Interviewer: The target is an acylphosphatase from Planctomycetota, or possibly one domain of it: MERRSVRFVGRVQGVGFRMTAREVAGECALTGWVRNEPDGSVTMEIQGEPGKIEACLDSIESRTAGRVDHRHEDKIPPVPSERGFEIRF

The starting binder is an antibody Fv, numbered sequentially along each chain: VH: QVQLQQSGAELVRAGSSVKMSCKASGYTFTTVFFNWVKQRPGQGLEWIGYIQAQNGITSYNEKFKGKTTLTVDRSSSTAYMQLRSLTSEDAAVYFCAREPDTDSDYDAIAFDSWGQGTTLTVSS VL: DIQMTQTTSSLSASLGDRVTISCRASQDIYKWLNWYQQKPDGTVKLLIYYASRLQSGVPSRFSGSGSGTDYSLTISNLEHEDIATYFCQQIKGDLYTFGGGTKLEIK

Predicted complex (target, then binder):
């Protein structure tokens, strides 16, 4: 069980990025959330098996309508009893 | 309901410029992407570019980069497109269209509202 | 650039018919495809987004399907108001491209 904080930079807002992230995270059985930031970036917290997290992040980048220029990740403490993956506003 | 009202038909001489408008109404103006689309007679639709209303950030189809300038006036909820150095190839109907301004249900790109179109005729 | 092809440029059908309009992308667009209706007076409205999601206010006799490079719009129980040109649009790439359109006429 691992949790990551991820920041996506590029054409990532207004392009269905958060919907893509929710769909892919659901397919990978991961929990967390994704949010648009005022600076044009998208932030995500995502939790589950480390190998599934990596596959999910790669799949989001390939399937999104936008384009990810950079992805920045940090490990953070897990959230106990988290369920589902949600879009935050 | 969101409505987009475009400015009236234009007849303009080749070599000059024209500026047309697209006014949004019927909803609180928020972060919105205004897209512009060209349709020549008997032809399909061609995407020109967008402008994000809140911050003025633009993206252009490379084909139109030297030709067009997109701007917005947030106080009047109006988007503008200027075409410069007009030629007969610029004669077309130009549409504005809105992407959803969504923090919620429309995190999927679509042009969910369209203006009625502005017809541009270019004279020599 | 992603090219969108609608091979049928015009289509004639009878009231009550079921028609299918096809659209093909030059590469996988991961269901990032919309359908628009342009009436004879020039007005345009969104019918379907994300390949198969029905836009609010659009009659349920319109439906979309497809994945990868192949997509279609189906119109059931054709009515007079369906006389229009139908365009697909991809929004996967940086350049939002449209298909060439399919003009639907009612016999």
């Amino acid at each position: 069980m691992e949790r990551r904080s991820v920041r996506f930079v590029g054409r990532v807002q207004g392009v269905g990025f958060r919907m893509t992230a929710r769909e892919v995270a659901g397919e990978c059985a991961l929990t967390g959330w994704v949010r648009n930031e005022p600076d044009g970036s998208v932030t995500m917290e995502i939790q589950g098996e480390p190998g599934k997290i990596e596959a999910c992040l790669d799949s989001i980048e390939s399937r999104t309508a936008g384009r990810v220029d950079h992805r920045h990740e940090d490990k953070i403490p897990p959230v106990p009893s988290e369920r589902g993956f949600e879009i935050r506003f | 309901q969101v409505q987009l009202q475009q400015s009236g038909a234009e007849l303009v001489r080749a070599g000059s410029s024209v500026k047309m408008s697209c006014k949004a109404s019927g909803y609180t103006f928020t972060t919105v992407f205004f897209n512009w689309v060209k349709q020549r007679p008997g032809q399909g639709l061609e995407w020109i570019g967008y402008i994000q209303a809140q911050n003025g950030i633009t993206s252009y189809n490379e084909k139109f980069k030297g030709k067009t300038t997109l701007t917005v006036d947030r106080s009047s909820s109006t988007a503008y497109m200027q075409l410069r150095s007009l030629t007969s190839e610029d004669a077309a109907v130009y549409f504005c269209a809105r992407e959803p301004d969504t923090d919620s249900d429309y995190d999927a790109i679509a042009f969910d509202s369209w203006g009625q179109g502005t017809t541009l005729t270019v004279s020599s | 650039d992603i090219q969108m092809t609608q091979t049928t440029s015009s289509l004639s059908a009878s009231l009550g018919d079921r028609v299918t309009i096809s659209c093909r992308a030059s590469q996988d667009i991961y269901k990032w495809l919309n359908w628009y209706q342009q009436k004879p007076d020039g007005t345009v409205k969104l019918l379907i987004y994300y390949a198969s999601r029905l836009q609010s206010g659009v009659p349920s006799r319109f439906s979309g399907s497809g994945s990868g490079t192949d997509y279609s719009l189906t119109i059931s129980n054709l009515e007079h108001e369906d006389i229009a040109t139908y365009f697909c649009q991809q929004i996967k790439g940086d350049l939002y491209t449209f298909g060439g359109g399919t003009k639907l006429e009612i016999k």

Where do they meet?

Designer: The antibody covers the target's loop from Q13 to G16, the helix after it, including R18 and M19, and the nearby stretch from R63 to R67. Target R11 reaches in from a strand, adding to an arginine-rich surface. Every structure and binding outcome here is computed, not measured. Each variant is compared with the parent, the best design up to that point.

Interviewer: Take light-chain K to P at position 92. Is that a stronger binder than the parent, or a weaker one?

Designer: A far weaker one, by prediction. In CDR-L3, K92 rests against target T64 and hydrogen-bonds to its backbone. The variant has no reliable placement on the target. Proline lacks both lysine's amine and a backbone NH, and it restricts the loop's shape, any of which could matter.

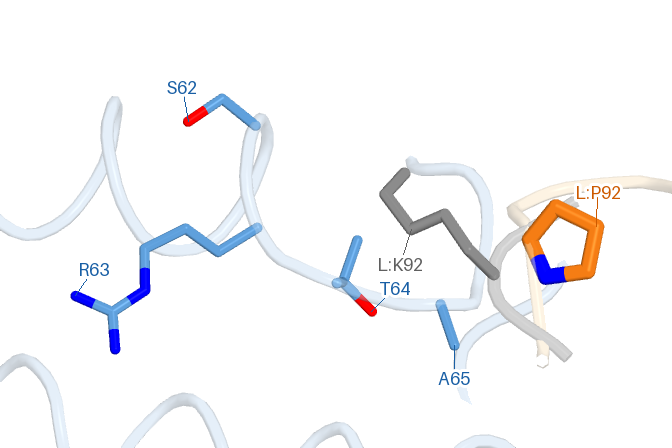
Light-chain K to P at position 92 near target S62 to A65, with the old side chain gray, the new one orange and target residues blue. These views use one predicted model apiece and draw its polar contacts as dashes; a bond that most other predictions lack is treated as absent in the text.

Interviewer: Is the target bound less tightly after heavy-chain D to V at position 107?

Designer: Yes, less tightly, in the prediction. D107, in CDR-H3, lies against target G16 and R18, forms a salt bridge with R18, and hydrogen-bonds to the backbone of R18 and M19. A carboxylate suits the start of a helix, where backbone NH groups are exposed. Valine offers no such chemistry, but its pose is too uncertain to show whether that is the cause.

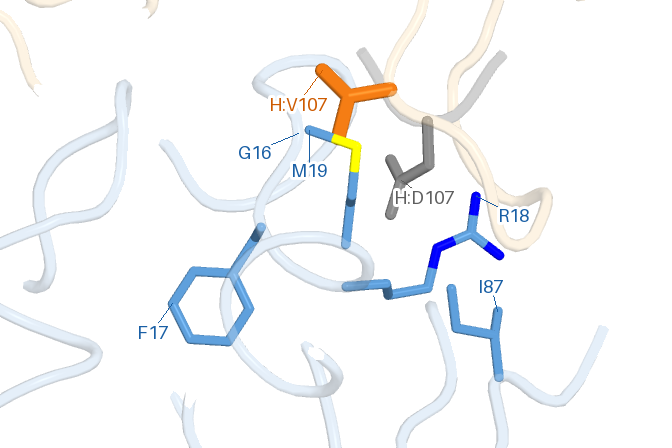
Heavy-chain D to V at position 107, laid onto the parent's pose, with target G16 to M19 and I87.

Interviewer: Summarise what heavy-chain D to G at position 107 does to binding.

Designer: Predicted binding is reduced. Glycine removes the side chain that meets target R18 and M19, and may loosen the loop as well. Again, no dependable pose emerges.

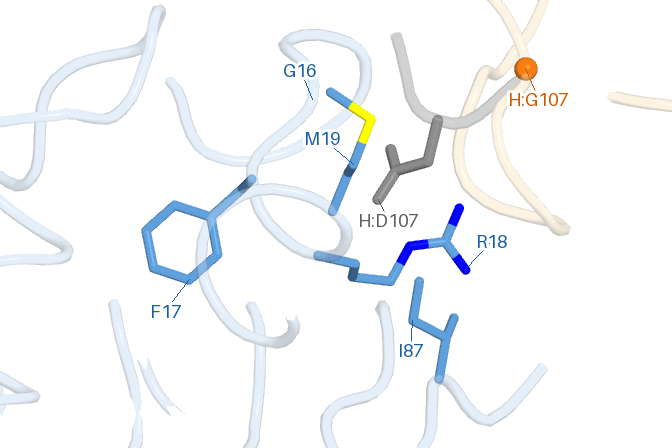
Heavy-chain D to G at position 107, laid onto the parent's pose, beside target G16 to M19 and I87.

Interviewer: Is light-chain W to Y at position 32 harmful or helpful?

Designer: Harmful, the prediction suggests. W32, in CDR-L1, fits against target G16, M19 and A65 and hydrogen-bonds to the backbone of R63. Tyrosine is aromatic too, but smaller, with its donor in a different place. It probably cannot bridge both parts of the site as tryptophan does, though its placement is unresolved.

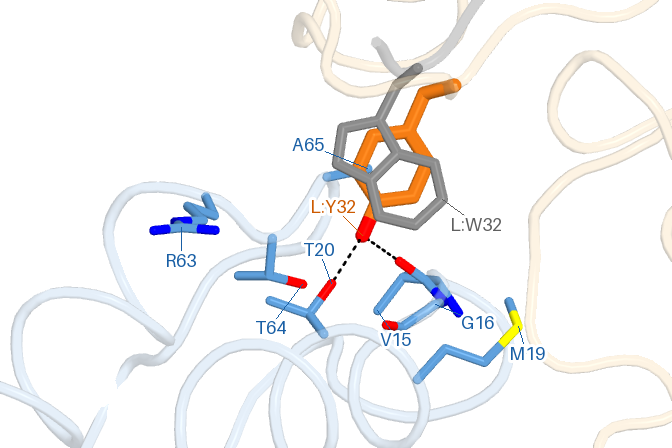
Light-chain W to Y at position 32, with target residues including G16, M19, R63 and A65.

Interviewer: Should I prioritize heavy-chain D to S at position 107?

Designer: There is no particular reason to, since predicted binding is about unchanged. Yet serine keeps no lasting contact with the target, giving up aspartate's bonds to R18 and M19. So those bonds are not indispensable in this parent, and their loss alone cannot explain valine and glycine. A small polar residue may suit the loop better than either.

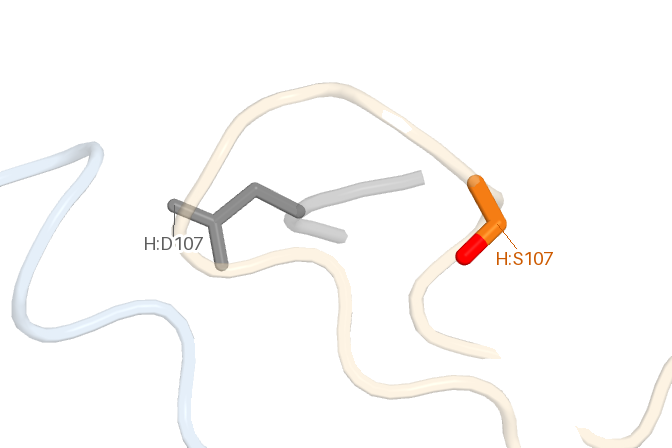
Heavy-chain D to S at position 107, with the parent laid onto the new pose and no target residue near enough to draw.

Interviewer: How does heavy-chain D to P at position 107 stack up against the parent?

Designer: It falls behind in predicted binding. Proline cannot reproduce aspartate's bonds to target R18 and M19, and the pose is uncertain. Since serine is tolerated, I suspect a change in loop shape or the loss of a polar side chain.

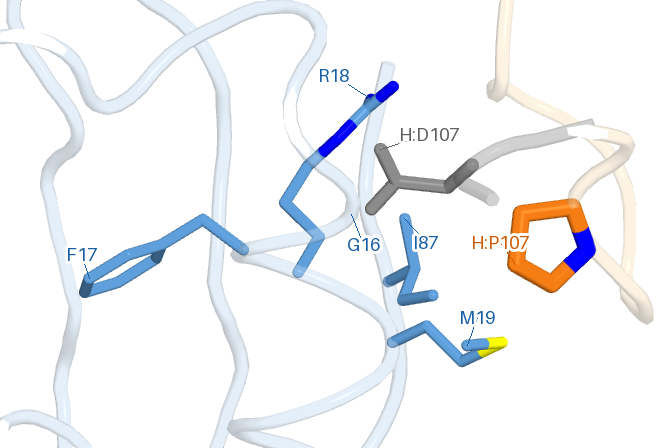
Heavy-chain D to P at position 107, laid onto the parent's pose, near target G16 to M19 and I87.

Interviewer: Which better describes heavy-chain I to V at position 109, stronger or weaker?

Designer: Stronger, as modelled, so it becomes the parent. Valine keeps isoleucine's contacts with target G14 and V15 while being a carbon smaller. Elsewhere, heavy-chain N55 gains a hydrogen bond to the backbone of target P38, and heavy-chain D101 gains one to target N36. Trimming this CDR-H3 side chain may let the heavy chain settle closer.

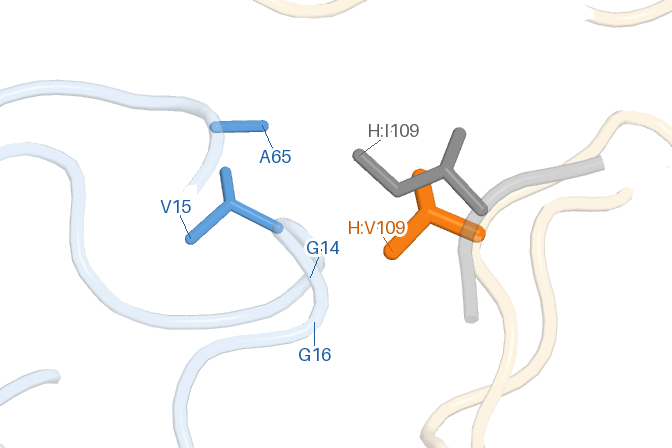
Heavy-chain I to V at position 109, with target G14, V15, G16 and A65.

Interviewer: Does light-chain D to W at position 94 loosen the hold on the target?

Designer: Yes, the predicted hold is looser. In this parent, D94 of CDR-L3 forms salt bridges with target R11 and R67. Tryptophan only leans on R67. Y50 of each chain gains a hydrogen bond, but heavy-chain N55 and D101 lose their bonds to target P38, R18 and N36. A bulky neutral ring seems a poor exchange for an acid between arginines.

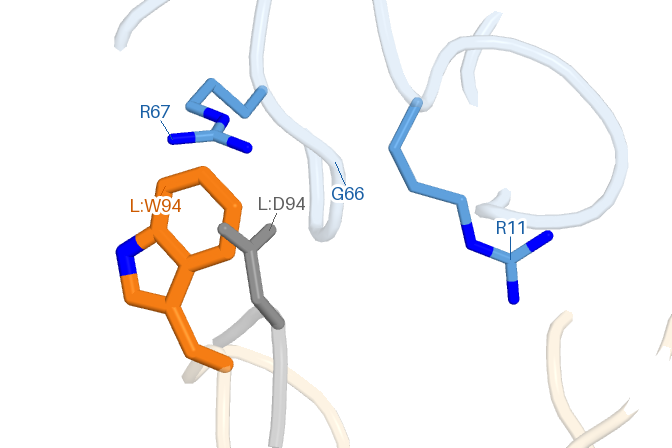
Light-chain D to W at position 94, with target R11, G66 and R67.

Interviewer: What is the binding consequence of light-chain Y to R at position 30?

Designer: Predicted binding is essentially unaltered, and the parent stays. Y30, in CDR-L1, lies along target R63. Arginine keeps that contact and adds a hydrogen bond to the backbone of target S62, but brings like charges together. Light-chain R53 gains a salt bridge with target E23, while light-chain K92 loses its hydrogen bond to target T64. The gains and costs plausibly cancel.

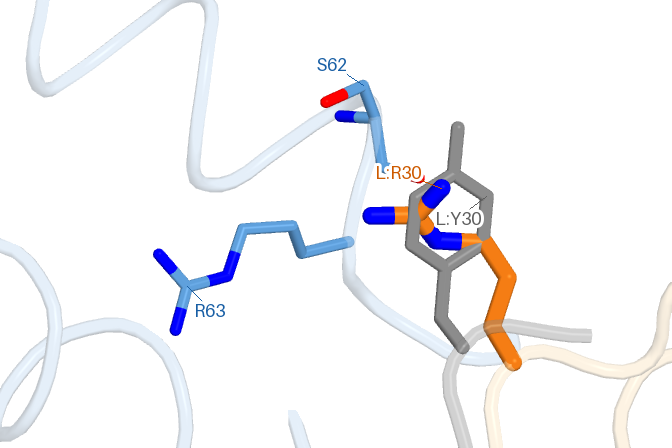
Light-chain Y to R at position 30, with target S62 and R63.

Interviewer: Does light-chain I to F at position 91 help or harm?

Designer: It appears to harm predicted binding. Both residues only graze the target around R11 and A65, so the larger ring adds little in CDR-L3. Heavy-chain Y50 and E99 gain contacts with target R11, but heavy-chain F33 leaves target Q13 and G14, and heavy-chain N55 loses its bond to target P38. The extra bulk may shift how the antibody sits.

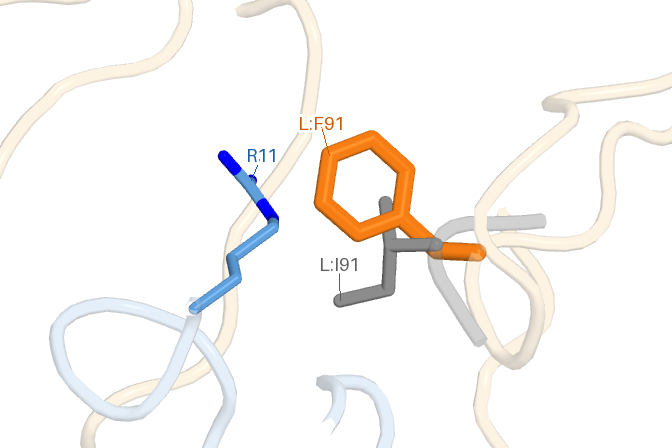
Light-chain I to F at position 91, with target R11.

Interviewer: Should light-chain Y to D at position 96 be a priority to make?

Designer: No, deprioritize it, because predicted binding falls. Y96, in CDR-L3, hydrogen-bonds to target R11, and aspartate makes a salt bridge there instead. Light-chain D94 also trades its close fit against R11 for a hydrogen bond from its own backbone. The new charge pair may not repay the loss of the ring, or the cost of taking an acid out of water so near D94.

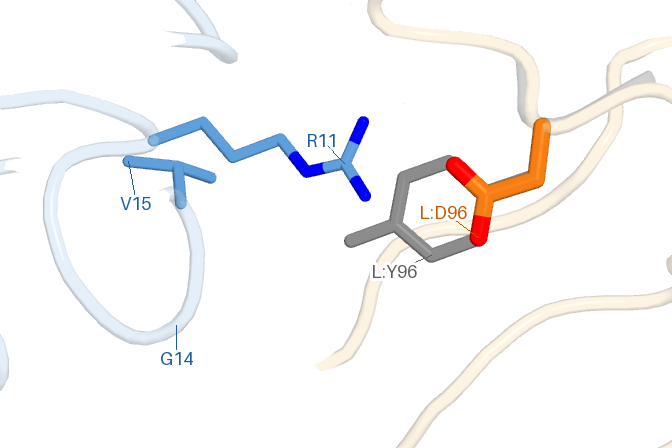
Light-chain Y to D at position 96, with target R11, G14 and V15.

Interviewer: Where does light-chain W to I at position 32 stand against the parent?

Designer: Far behind it, by prediction. Tryptophan here covers target G16, M19, T64 and A65 and bonds to the backbone of R63. Isoleucine has neither a flat face nor a donor, and the variant finds no convincing pose. Together with tyrosine, this suggests the site wants the whole indole ring, beyond mere hydrophobicity.

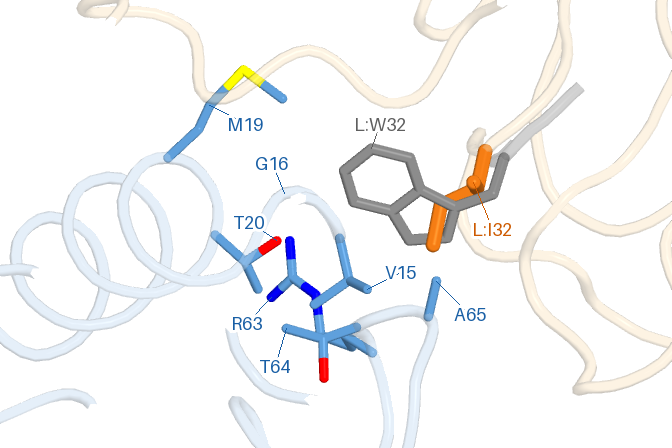
Light-chain W to I at position 32, with target residues including G16, M19 and R63 to A65.

Interviewer: Is light-chain D to E at position 94 a stronger or a weaker binder?

Designer: A weaker one, as computed. Glutamate keeps the salt bridge with target R67 and still touches R11, but loses the salt bridge to R11. Light-chain Y96 loses its hydrogen bond to R11 too. The charge is the same, so aspartate's shorter reach seems to be what lets it serve both arginines.

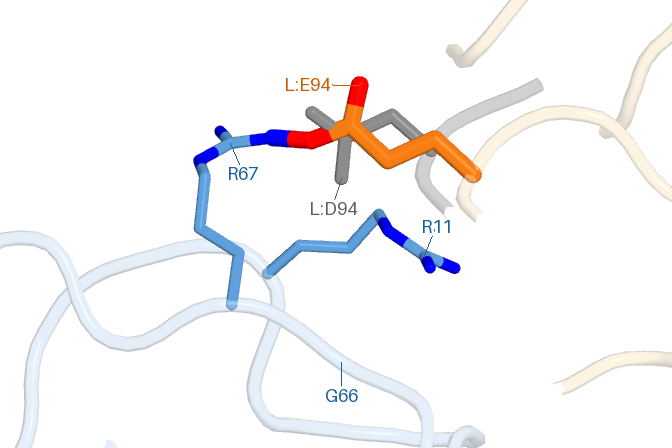
Light-chain D to E at position 94, with target R11, G66 and R67.

Interviewer: Is the target held less tightly after heavy-chain A to G at position 108?

Designer: No, more tightly, according to the prediction, and this becomes the parent, keeping V109. Alanine has no lasting target contact by this stage, and glycine only brushes target G14 to G16 and M19. The gains are among its CDR-H3 neighbours: D105 forms a salt bridge with target R22, Y106 settles on target M19, and D107 bonds backbone to backbone with target V15. Heavy-chain F33, N55 and D101 give up contacts with target Q13, P38 and R18, respectively. Glycine probably allows a loop shape that fits the target more closely.

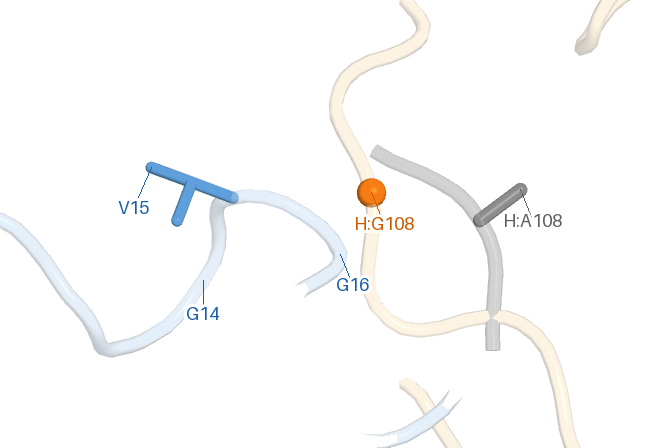
Heavy-chain A to G at position 108, with target G14, V15 and G16.

Interviewer: Sum up the effect of light-chain R to E at position 53.

Designer: Binding is predicted to drop. R53, in CDR-L2, just skims target M19, and glutamate makes no persistent contact. Light-chain G93 also loses its backbone hydrogen bond to target R11. Repulsion from target E23 is possible, but the contacts do not clearly explain this result.

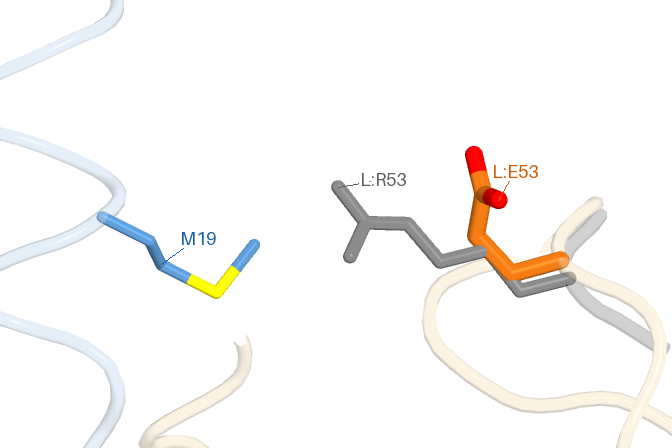
Light-chain R to E at position 53, with target M19.

Interviewer: Is heavy-chain E to H at position 99 harmful or helpful?

Designer: Helpful, going by the prediction, so it joins G108 and V109 in the parent. At the base of CDR-H3, glutamate hardly reaches target G14, whereas histidine hydrogen-bonds to its backbone. Histidine can donate a hydrogen bond, which a charged glutamate cannot, and that may anchor the target loop. Heavy-chain F33 and Q52 now engage target Q13, and heavy-chain D101 regains its salt bridge with target R18.

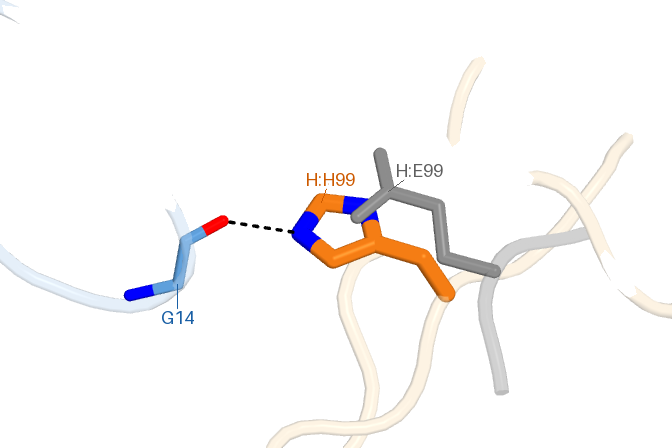
Heavy-chain E to H at position 99, with target G14.

Interviewer: On this parent, should I prioritize heavy-chain D to S at position 107?

Designer: No, this time predicted binding falls. D107 now adds backbone bonds with target V15 and G16 to its hold on R18 and M19, while serine again has no stable contact. Heavy-chain H99, Y106 and V109 gain contacts, but light-chain W32 and Y50 come off target M19, and heavy-chain S104 leaves target F89. The mutation that was neutral earlier probably costs more because the loop now relies more on D107.

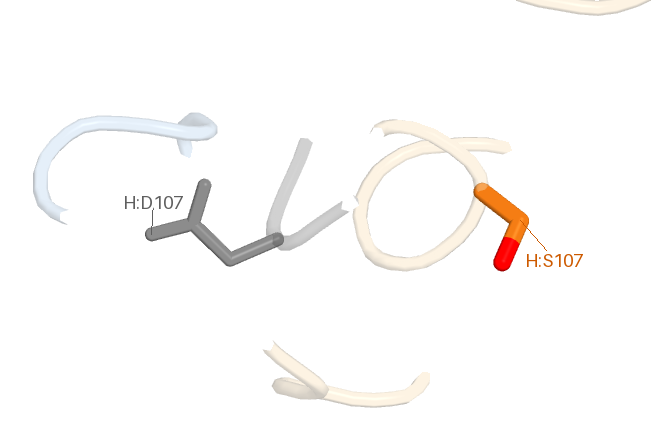
Heavy-chain D to S at position 107, with the updated parent laid onto the new pose and no target residue close enough to show.

Interviewer: Which design comes out best overall?

Designer: The one with heavy-chain E to H at position 99, A to G at position 108 and I to V at position 109. Its predicted binding is far better than the starting antibody's, and its interface is modelled with confidence.

Its sequence is: VH: QVQLQQSGAELVRAGSSVKMSCKASGYTFTTVFFNWVKQRPGQGLEWIGYIQAQNGITSYNEKFKGKTTLTVDRSSSTAYMQLRSLTSEDAAVYFCARHPDTDSDYDGVAFDSWGQGTTLTVSS VL: DIQMTQTTSSLSASLGDRVTISCRASQDIYKWLNWYQQKPDGTVKLLIYYASRLQSGVPSRFSGSGSGTDYSLTISNLEHEDIATYFCQQIKGDLYTFGGGTKLEIK

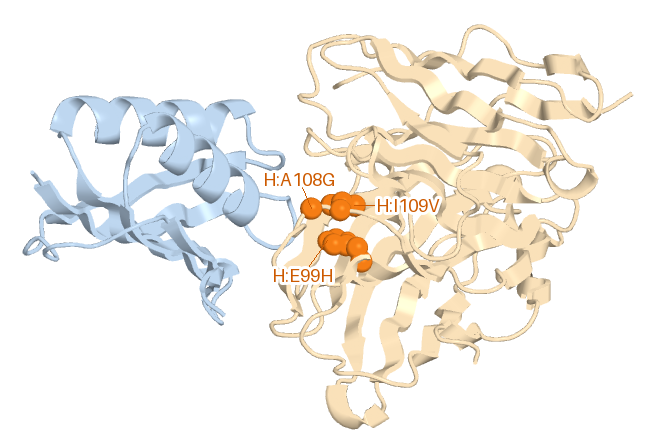
The whole final complex, with the target pale blue, the binder pale orange and the side chains that differ from the start as orange spheres.

Interviewer: What does this target want from a binder?

Designer: The predictions favor a close fit to the target backbone from G14 to M19. On the heavy chain, that means histidine as a hydrogen-bonding partner at 99, aspartate at 107 against the start of the helix, glycine at 108 and a compact hydrophobic valine at 109.

On the light chain, they favor tryptophan at 32 between target M19 and the R63 to A65 stretch, lysine at 92 beside target T64, a short acid at 94 between target R11 and R67, and tyrosine at 96 bonding to R11. Position 30 accepts tyrosine or arginine.

They disfavor proline at light-chain 92 or heavy-chain 107, smaller side chains at light-chain 32, and extra bulk at light-chain 91 or 94. Although the site is rich in arginine, new acids at light-chain 53 and 96 both lower predicted binding, so a charge seems to help only where its position and reach fit.